The starting design was a 63-residue minibinder that laid its second and third helices against its target, a TipAS antibiotic-recognition domain-containing protein from the Parcubacteria group. Nothing was measured at the bench: all structures and binding effects here are computed predictions.

Target sequence: MEIYTEEAKQRWGHTEAFKQSQERVKQMGKAGLAKVLEEAGALTQEIAAAMKNGLAPKSEEVQKLITRHYDGLRAFYEPNLQMYRGMAKMYVDDPRFKANYENVAVGLAEYMRDGMLHYANTQEANKS

Starting design: SEEAYEGMSPEQREIYDFMQRVLPKIPELKKKLKEDPGDEELEEEITKLVSILFILWAIWAEQ

Predicted structure:
Amino acid sequence: MEIYTEEAKQRWGHTEAFKQSQERVKQMGKAGLAKVLEEAGALTQEIAAAMKNGLAPKSEEVQKLITRHYDGLRAFYEPNLQMYRGMAKMYVDDPRFKANYENVAVGLAEYMRDGMLHYANTQEANKS
Amino acid sequence: SEEAYEGMSPEQREIYDFMQRVLPKIPELKKKLKEDPGDEELEEEITKLVSILFILWAIWAEQ
């Protein structure tokens, strides 16, 4: 349904974030974008497997997966830690965002939130 | 939650409200794709909506 794409462009298309994202998507092309989303899905499965294996979200192994998740956002825009914290919080606070993770594995939404917040805390400490 | 929503700026609320309209479409379309695997139009529609959500999330965070 293109009505949502057209509304978003009309309301926020003037922003630099929207323009940057559109240019990056255009440069990826249809196949490139599909591959990025497929890899994001596979990464979610890897994180779910780590959770099922009893690895802590703050562990080095899981944090490598979270780093790949954060870096993957660059396909669309340049991420920052404030945005990442907000995203992590919304995965638990919003039923619709939460459902996307819970459909993969029970408890994954909170696991992702904990892993993402730890990543953001660690990266902020390294910068200061 | 209502507390998180009321803590948002007016611009953040507009973006959040729009995302709430788009989010339910993703599982609806994925369910249809399961019934017709390889439907390129459905795959493209899902891809576009997910891309828009990522873009709007970035704008939301910058408010």

The binder's second helix ran along target Tyr4 and Trp12 and made salt bridges to target Glu7 and Arg11. Its third helix supplied a mostly hydrophobic stretch that met target Phe18, Leu37, Phe76, Met83 and Met90. Each mutant was built on the template, the best design up to that point.

With F18T, S51M and L56K, the binder was expected to bind much less tightly. Binder Phe18 and Leu56 had both rested against target Trp12, while binder Ser51 only grazed the target. The mutant could not be placed reliably, so its contacts are unknown, but losing a ring and adding a charge probably spoiled this hydrophobic patch.

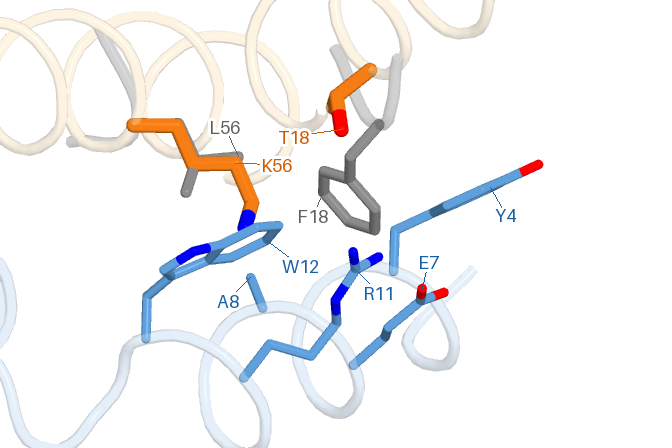
F18T and L56K laid onto the template's pose, with old side chains gray, new ones orange and target residues, including Tyr4 and Trp12, blue. Only one of the repeated predictions is pictured each time, with dashes for its possible hydrogen bonds; the text goes by what most predictions agree on, which may be fewer bonds.

F18A, I52T and W60M left the predicted hold on the target looser than the template's. Binder Phe18 had spanned target Tyr4, Glu7, Ala8 and Trp12, whereas alanine reached only Trp12. Binder Thr52 traded hydrophobic packing for a hydrogen bond to target Thr5, and Met60 lost the tryptophan's contact with target Met90. The smaller side chains seem to have left the interface underfilled.

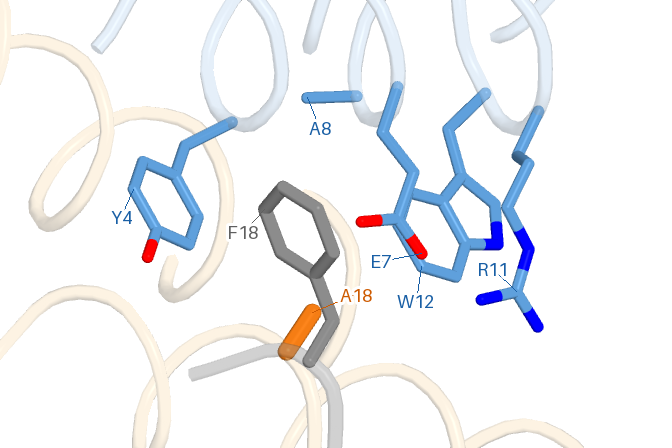
F18A beside target Tyr4, Glu7, Ala8 and Trp12.

Applied to the template, P24D and I55V were predicted to favor binding. Binder Pro24 had simply leaned on target Arg96, and aspartate turned that contact into a salt bridge. Binder Val55 kept the isoleucine's partners, target Phe18 and Ser21. The charge pair is a plausible explanation, though neither edit was tried alone. Both entered the template.

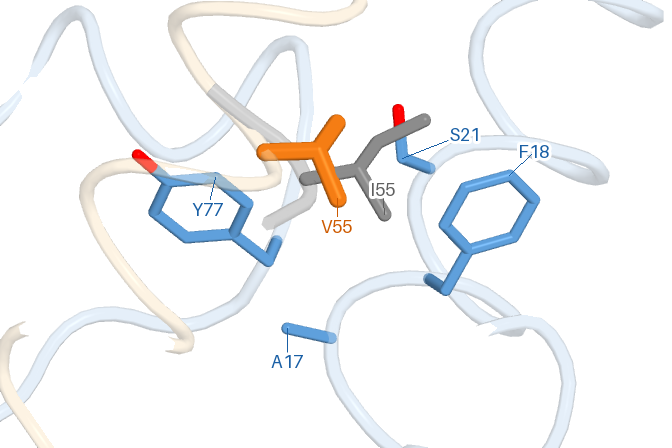
I55V beside target Phe18 and Ser21.

The mutant with E14R, I52K and F54D was modelled as a much weaker binder than the template. Reversing the charge at binder position 14 removed the salt bridge to target Arg11. Binder Lys52 fell away from target Ala8 and Phe18, and Asp54 lost target Leu37 and Leu73. Both patches are nonpolar and probably offered little compensation for burying a charge.

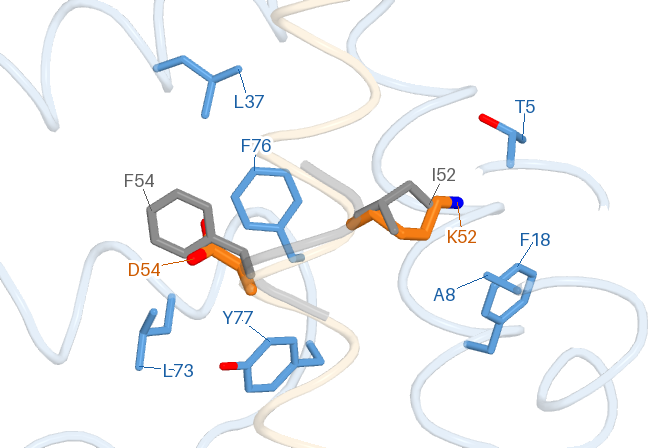
F54D and I52K with target Ala8, Phe18, Leu37, Leu73 and Phe76.

With I15W and W60S, binding was expected to be less tight. Binder Trp15 kept the isoleucine's contact with target Trp12 and added Met90. Binder Ser60, however, gave up target Met90 and only brushed Met83. A ring gained in one place apparently did not replace a ring lost in another.

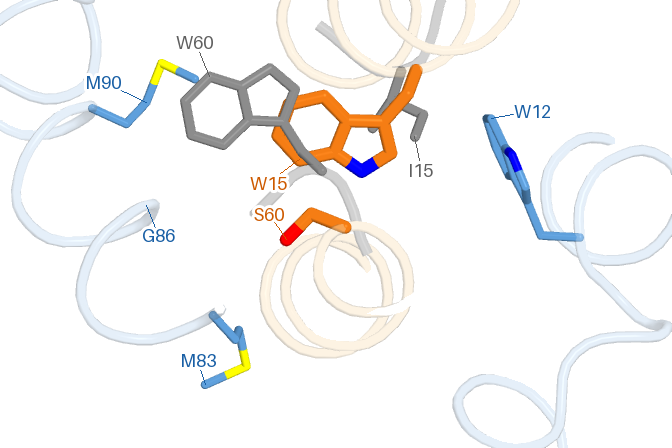
I15W and W60S near target Trp12, Met83 and Met90.

E14Y, A58M and A61F left the computed hold far looser. Binder Tyr14 exchanged the salt bridge with target Arg11 for packing and a hydrogen bond to target Glu7. Binder Met58 reached target Ala17, while Phe61 gained target Gln82 but lost Gly86 and Met87. The missing charge pair may have mattered, as may the bulk where alanines had let the helix sit close.

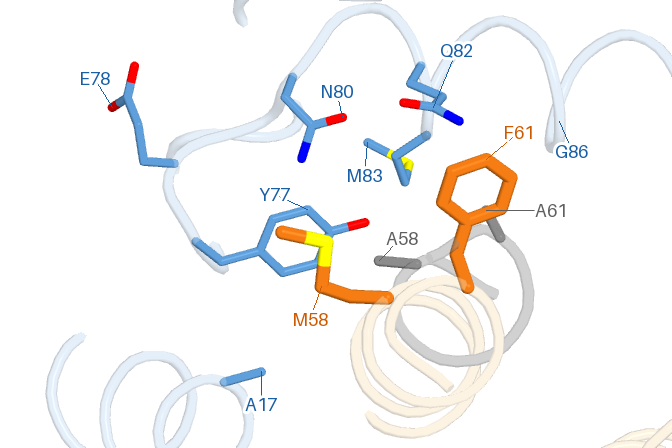
A58M and A61F among target Ala17, Tyr77, Gln82 and Met83.

On the template, R21N, L49V and L56V strongly disfavored predicted binding. Binder Arg21 had paired with target Glu7 and lain against Tyr4, but asparagine managed only a glancing touch of the tyrosine. Binder Val49 shifted from target Tyr4 to Met1, and Val56 stayed on target Trp12. Shorter side chains likely cost the binder reach around Tyr4 and Glu7.

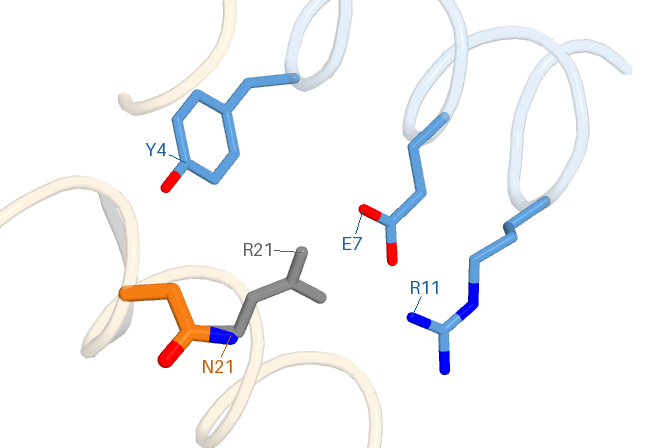
R21N facing target Tyr4, Glu7 and Arg11.

Set against the template, the mutant with F18I, E40D and E44N was a weaker predicted binder. Binder Ile18 held target Glu7 and Trp12 but lost Tyr4 and Ala8, which the flat ring had covered. Binder Asn44 could not keep the salt bridge to target Lys30, and position 40 had little contact before or after. Either loss could explain the result.

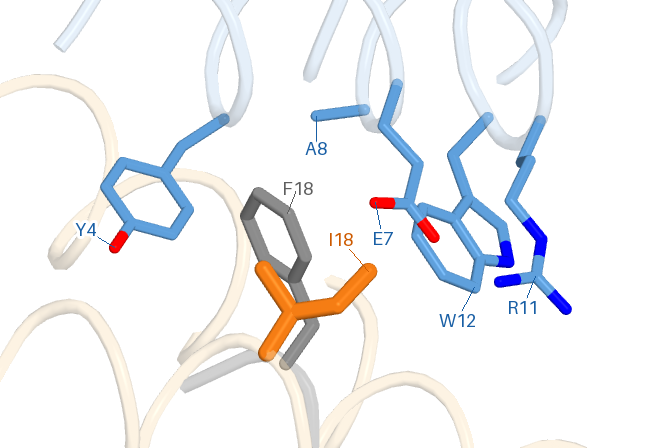
F18I beside target Tyr4, Glu7, Ala8 and Trp12.

With K25I, A61K and E62S, the binder was expected to bind far less tightly. Binder Ile25 nearly let go of target Tyr4, and Ser62 lost both a hydrogen bond to target Asn80 and contact with Met83. Binder Lys61 retained target Met83 but not Gly86 or Met87, again suggesting that the alanine's niche suited a small residue.

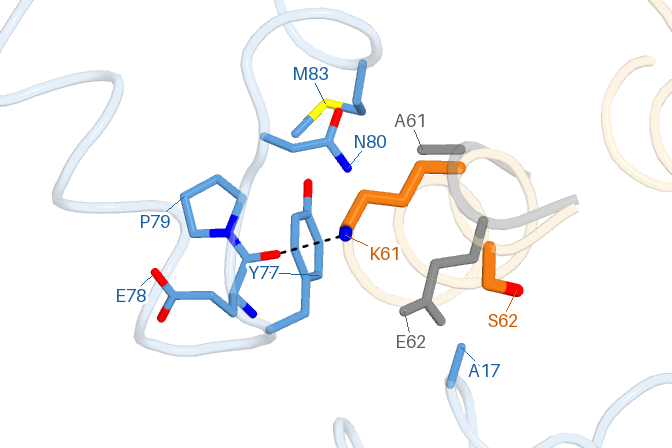
A61K and E62S near target Asn80 and Met83, with the old binder laid onto the new pose.

L23M, K48Y and I52L tightened the modelled hold on the target. Binder Lys48 had hardly engaged anything, whereas tyrosine settled against target Val25 and Leu33. Binder Leu52 kept target Ala8 and swapped Phe18 for Tyr4, while Met23 kept target Arg96 but lost Phe97. Covering fresh hydrophobic surface with the tyrosine may have helped, but the edits were only tested together. All three were carried forward.

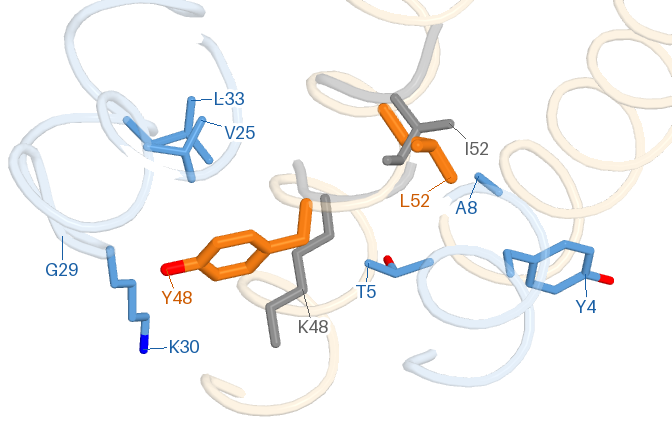
I52L and K48Y with target Tyr4, Ala8, Val25 and Leu33.

Applied to this new template, I15R, T47I and E62Q were computed to disfavor binding heavily. Binder Ile47 extended its contact from target Leu33 to Ala34 and Leu37, and Gln62 stayed on target Met83. Binder Arg15, though, barely reached target Trp12, where isoleucine had sat. Losing that nonpolar contact may have outweighed the added packing.

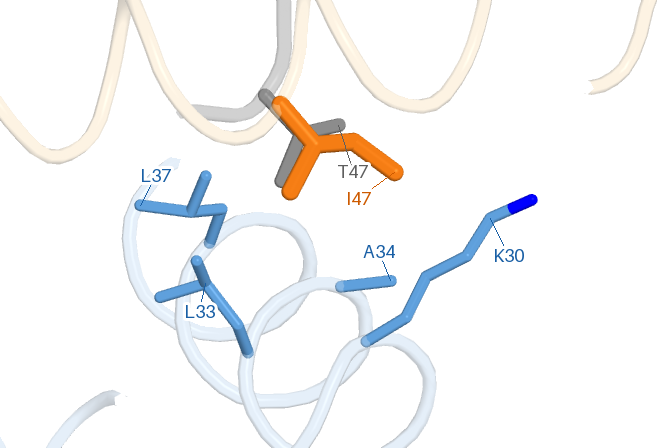
T47I beside target Leu33, Ala34 and Leu37.

The mutant carrying F18V, L56F and E62Q was predicted to be a much weaker binder than the template. Binder Val18 kept only target Trp12 among the ring's former partners. Binder Phe56 added target Ala8 to its Trp12 contact, and Gln62 again stayed on target Met83. Extra bulk nearby did not appear to rescue a small residue at binder position 18.

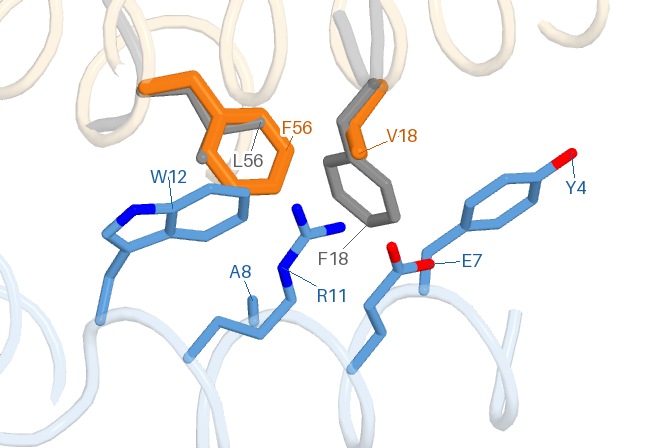
F18V and L56F around target Tyr4, Ala8 and Trp12.

With F54S, A61N and E62Y, much looser binding was expected. Binder Ser54 still touched target Phe76 but lost Leu37 and a backbone hydrogen bond to Tyr77. Binder Asn61 lost target Gly86 and Met87, and Tyr62 moved from target Met83 to Ala17. Serine and asparagine were probably poor matches for these greasy surfaces.

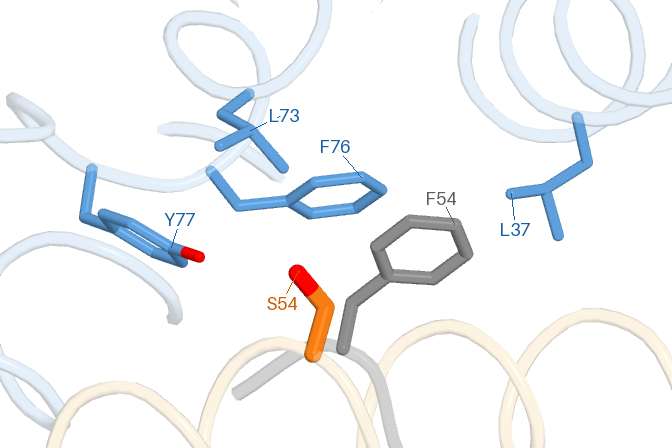
F54S among target Leu37, Leu73, Phe76 and Tyr77.

E11S, L52I and F54H left the predicted hold far looser than the template's. Binder Ser11 dropped a hydrogen bond to target Trp12, and Ile52 turned from target Tyr4 and Ala8 to Phe18. Binder His54 lost the same contacts as serine had, which suggests that this site needed hydrophobicity as well as a ring.

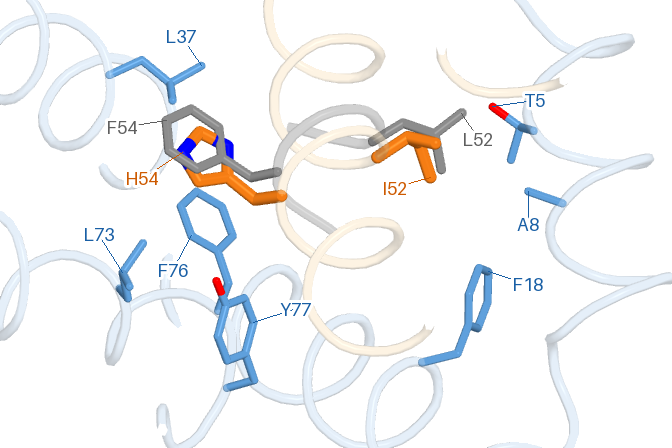
F54H and L52I with target Ala8, Phe18, Leu37 and Phe76.

Added to the template, F18H, W57L and E62M favored predicted binding. Binder His18 kept target Tyr4, Glu7 and Trp12, lost Ala8 and gained a hydrogen bond to the Tyr4 backbone. Binder Leu57 held target Met87, Met90 and Phe97, though it gave up Tyr91 and a hydrogen bond to the Met87 backbone. Binder Met62 stayed on target Met83 and added packing and a backbone hydrogen bond with Gln82. The gains presumably outweighed the losses, and all three edits joined the template.

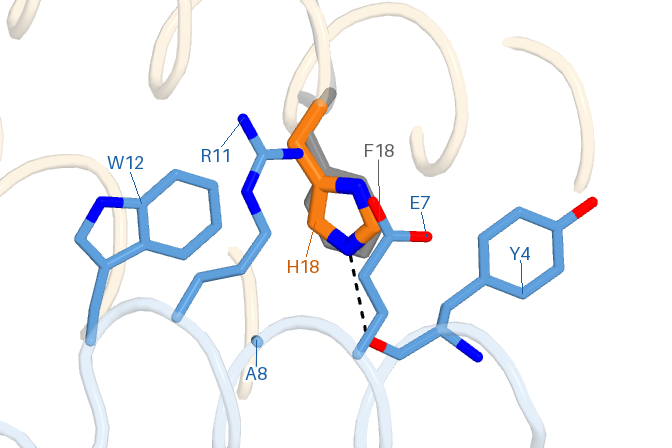
F18H beside target Tyr4, Glu7 and Trp12.

Against that template, the mutant with R21L, A58P and W60F was modelled as a far weaker binder. Binder Leu21 traded the salt bridge to target Glu7 for contact with Tyr4, and Phe60 kept target Met90 but lost Gly86. Binder Pro58 touched target Tyr77 and Met83 just as alanine had, but proline lacks a backbone NH and may have strained the helix.

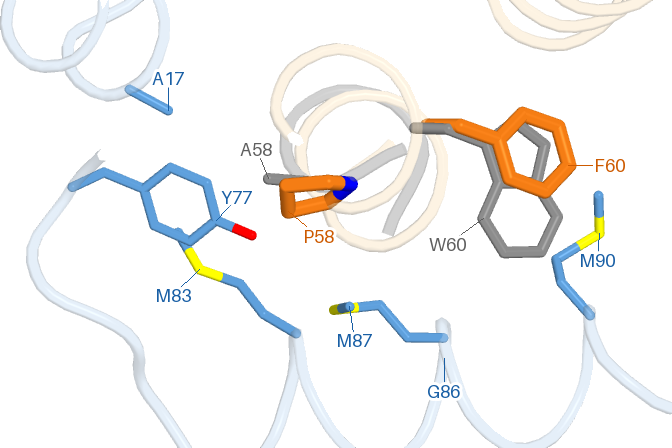
A58P and W60F near target Tyr77, Met83, Gly86 and Met90.

The best design overall combined F18H, L23M, P24D, K48Y, I52L, I55V, W57L and E62M, and was predicted to bind far better than the start.

Final design: SEEAYEGMSPEQREIYDHMQRVMDKIPELKKKLKEDPGDEELEEEITYLVSLLFVLLAIWAMQ

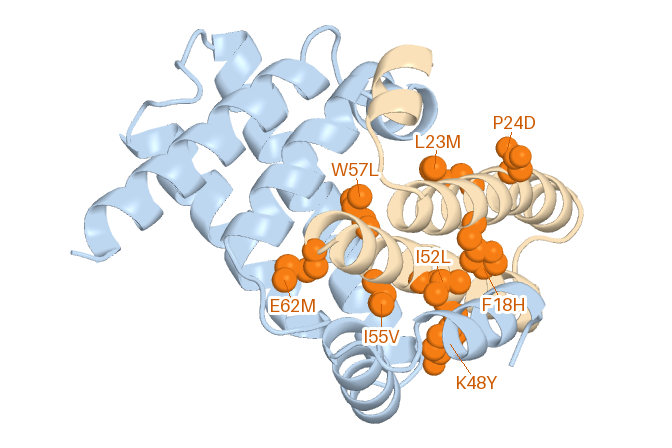
The final complex, with the target pale blue, the binder pale orange and side chains that differ from the start as orange spheres.

Because the edits came in groups, the preferences at single positions are inferences. The predictions favor a binder that covers target Tyr4 and Trp12 with a flat ring at position 18, histidine or phenylalanine, supported by aliphatic residues at 15, 49, 52 and 56. Along the binder's third helix, they favor tyrosine at 48 against target Val25 and Leu33, phenylalanine at 54 against target Leu37 and Phe76, and hydrophobic residues at 57 and 62, with tryptophan at 60, against the target's methionines. Small alanines suit binder positions 58 and 61.

Around that core, the predictions favor complementary charges: binder Glu14, Arg21 and Asp24 opposite target Arg11, Glu7 and Arg96, respectively. They argue against breaking those pairs, replacing the rings at binder positions 18, 54 or 60 with small side chains, putting charges on the hydrophobic patches, and bringing bulk or proline to the alanine positions.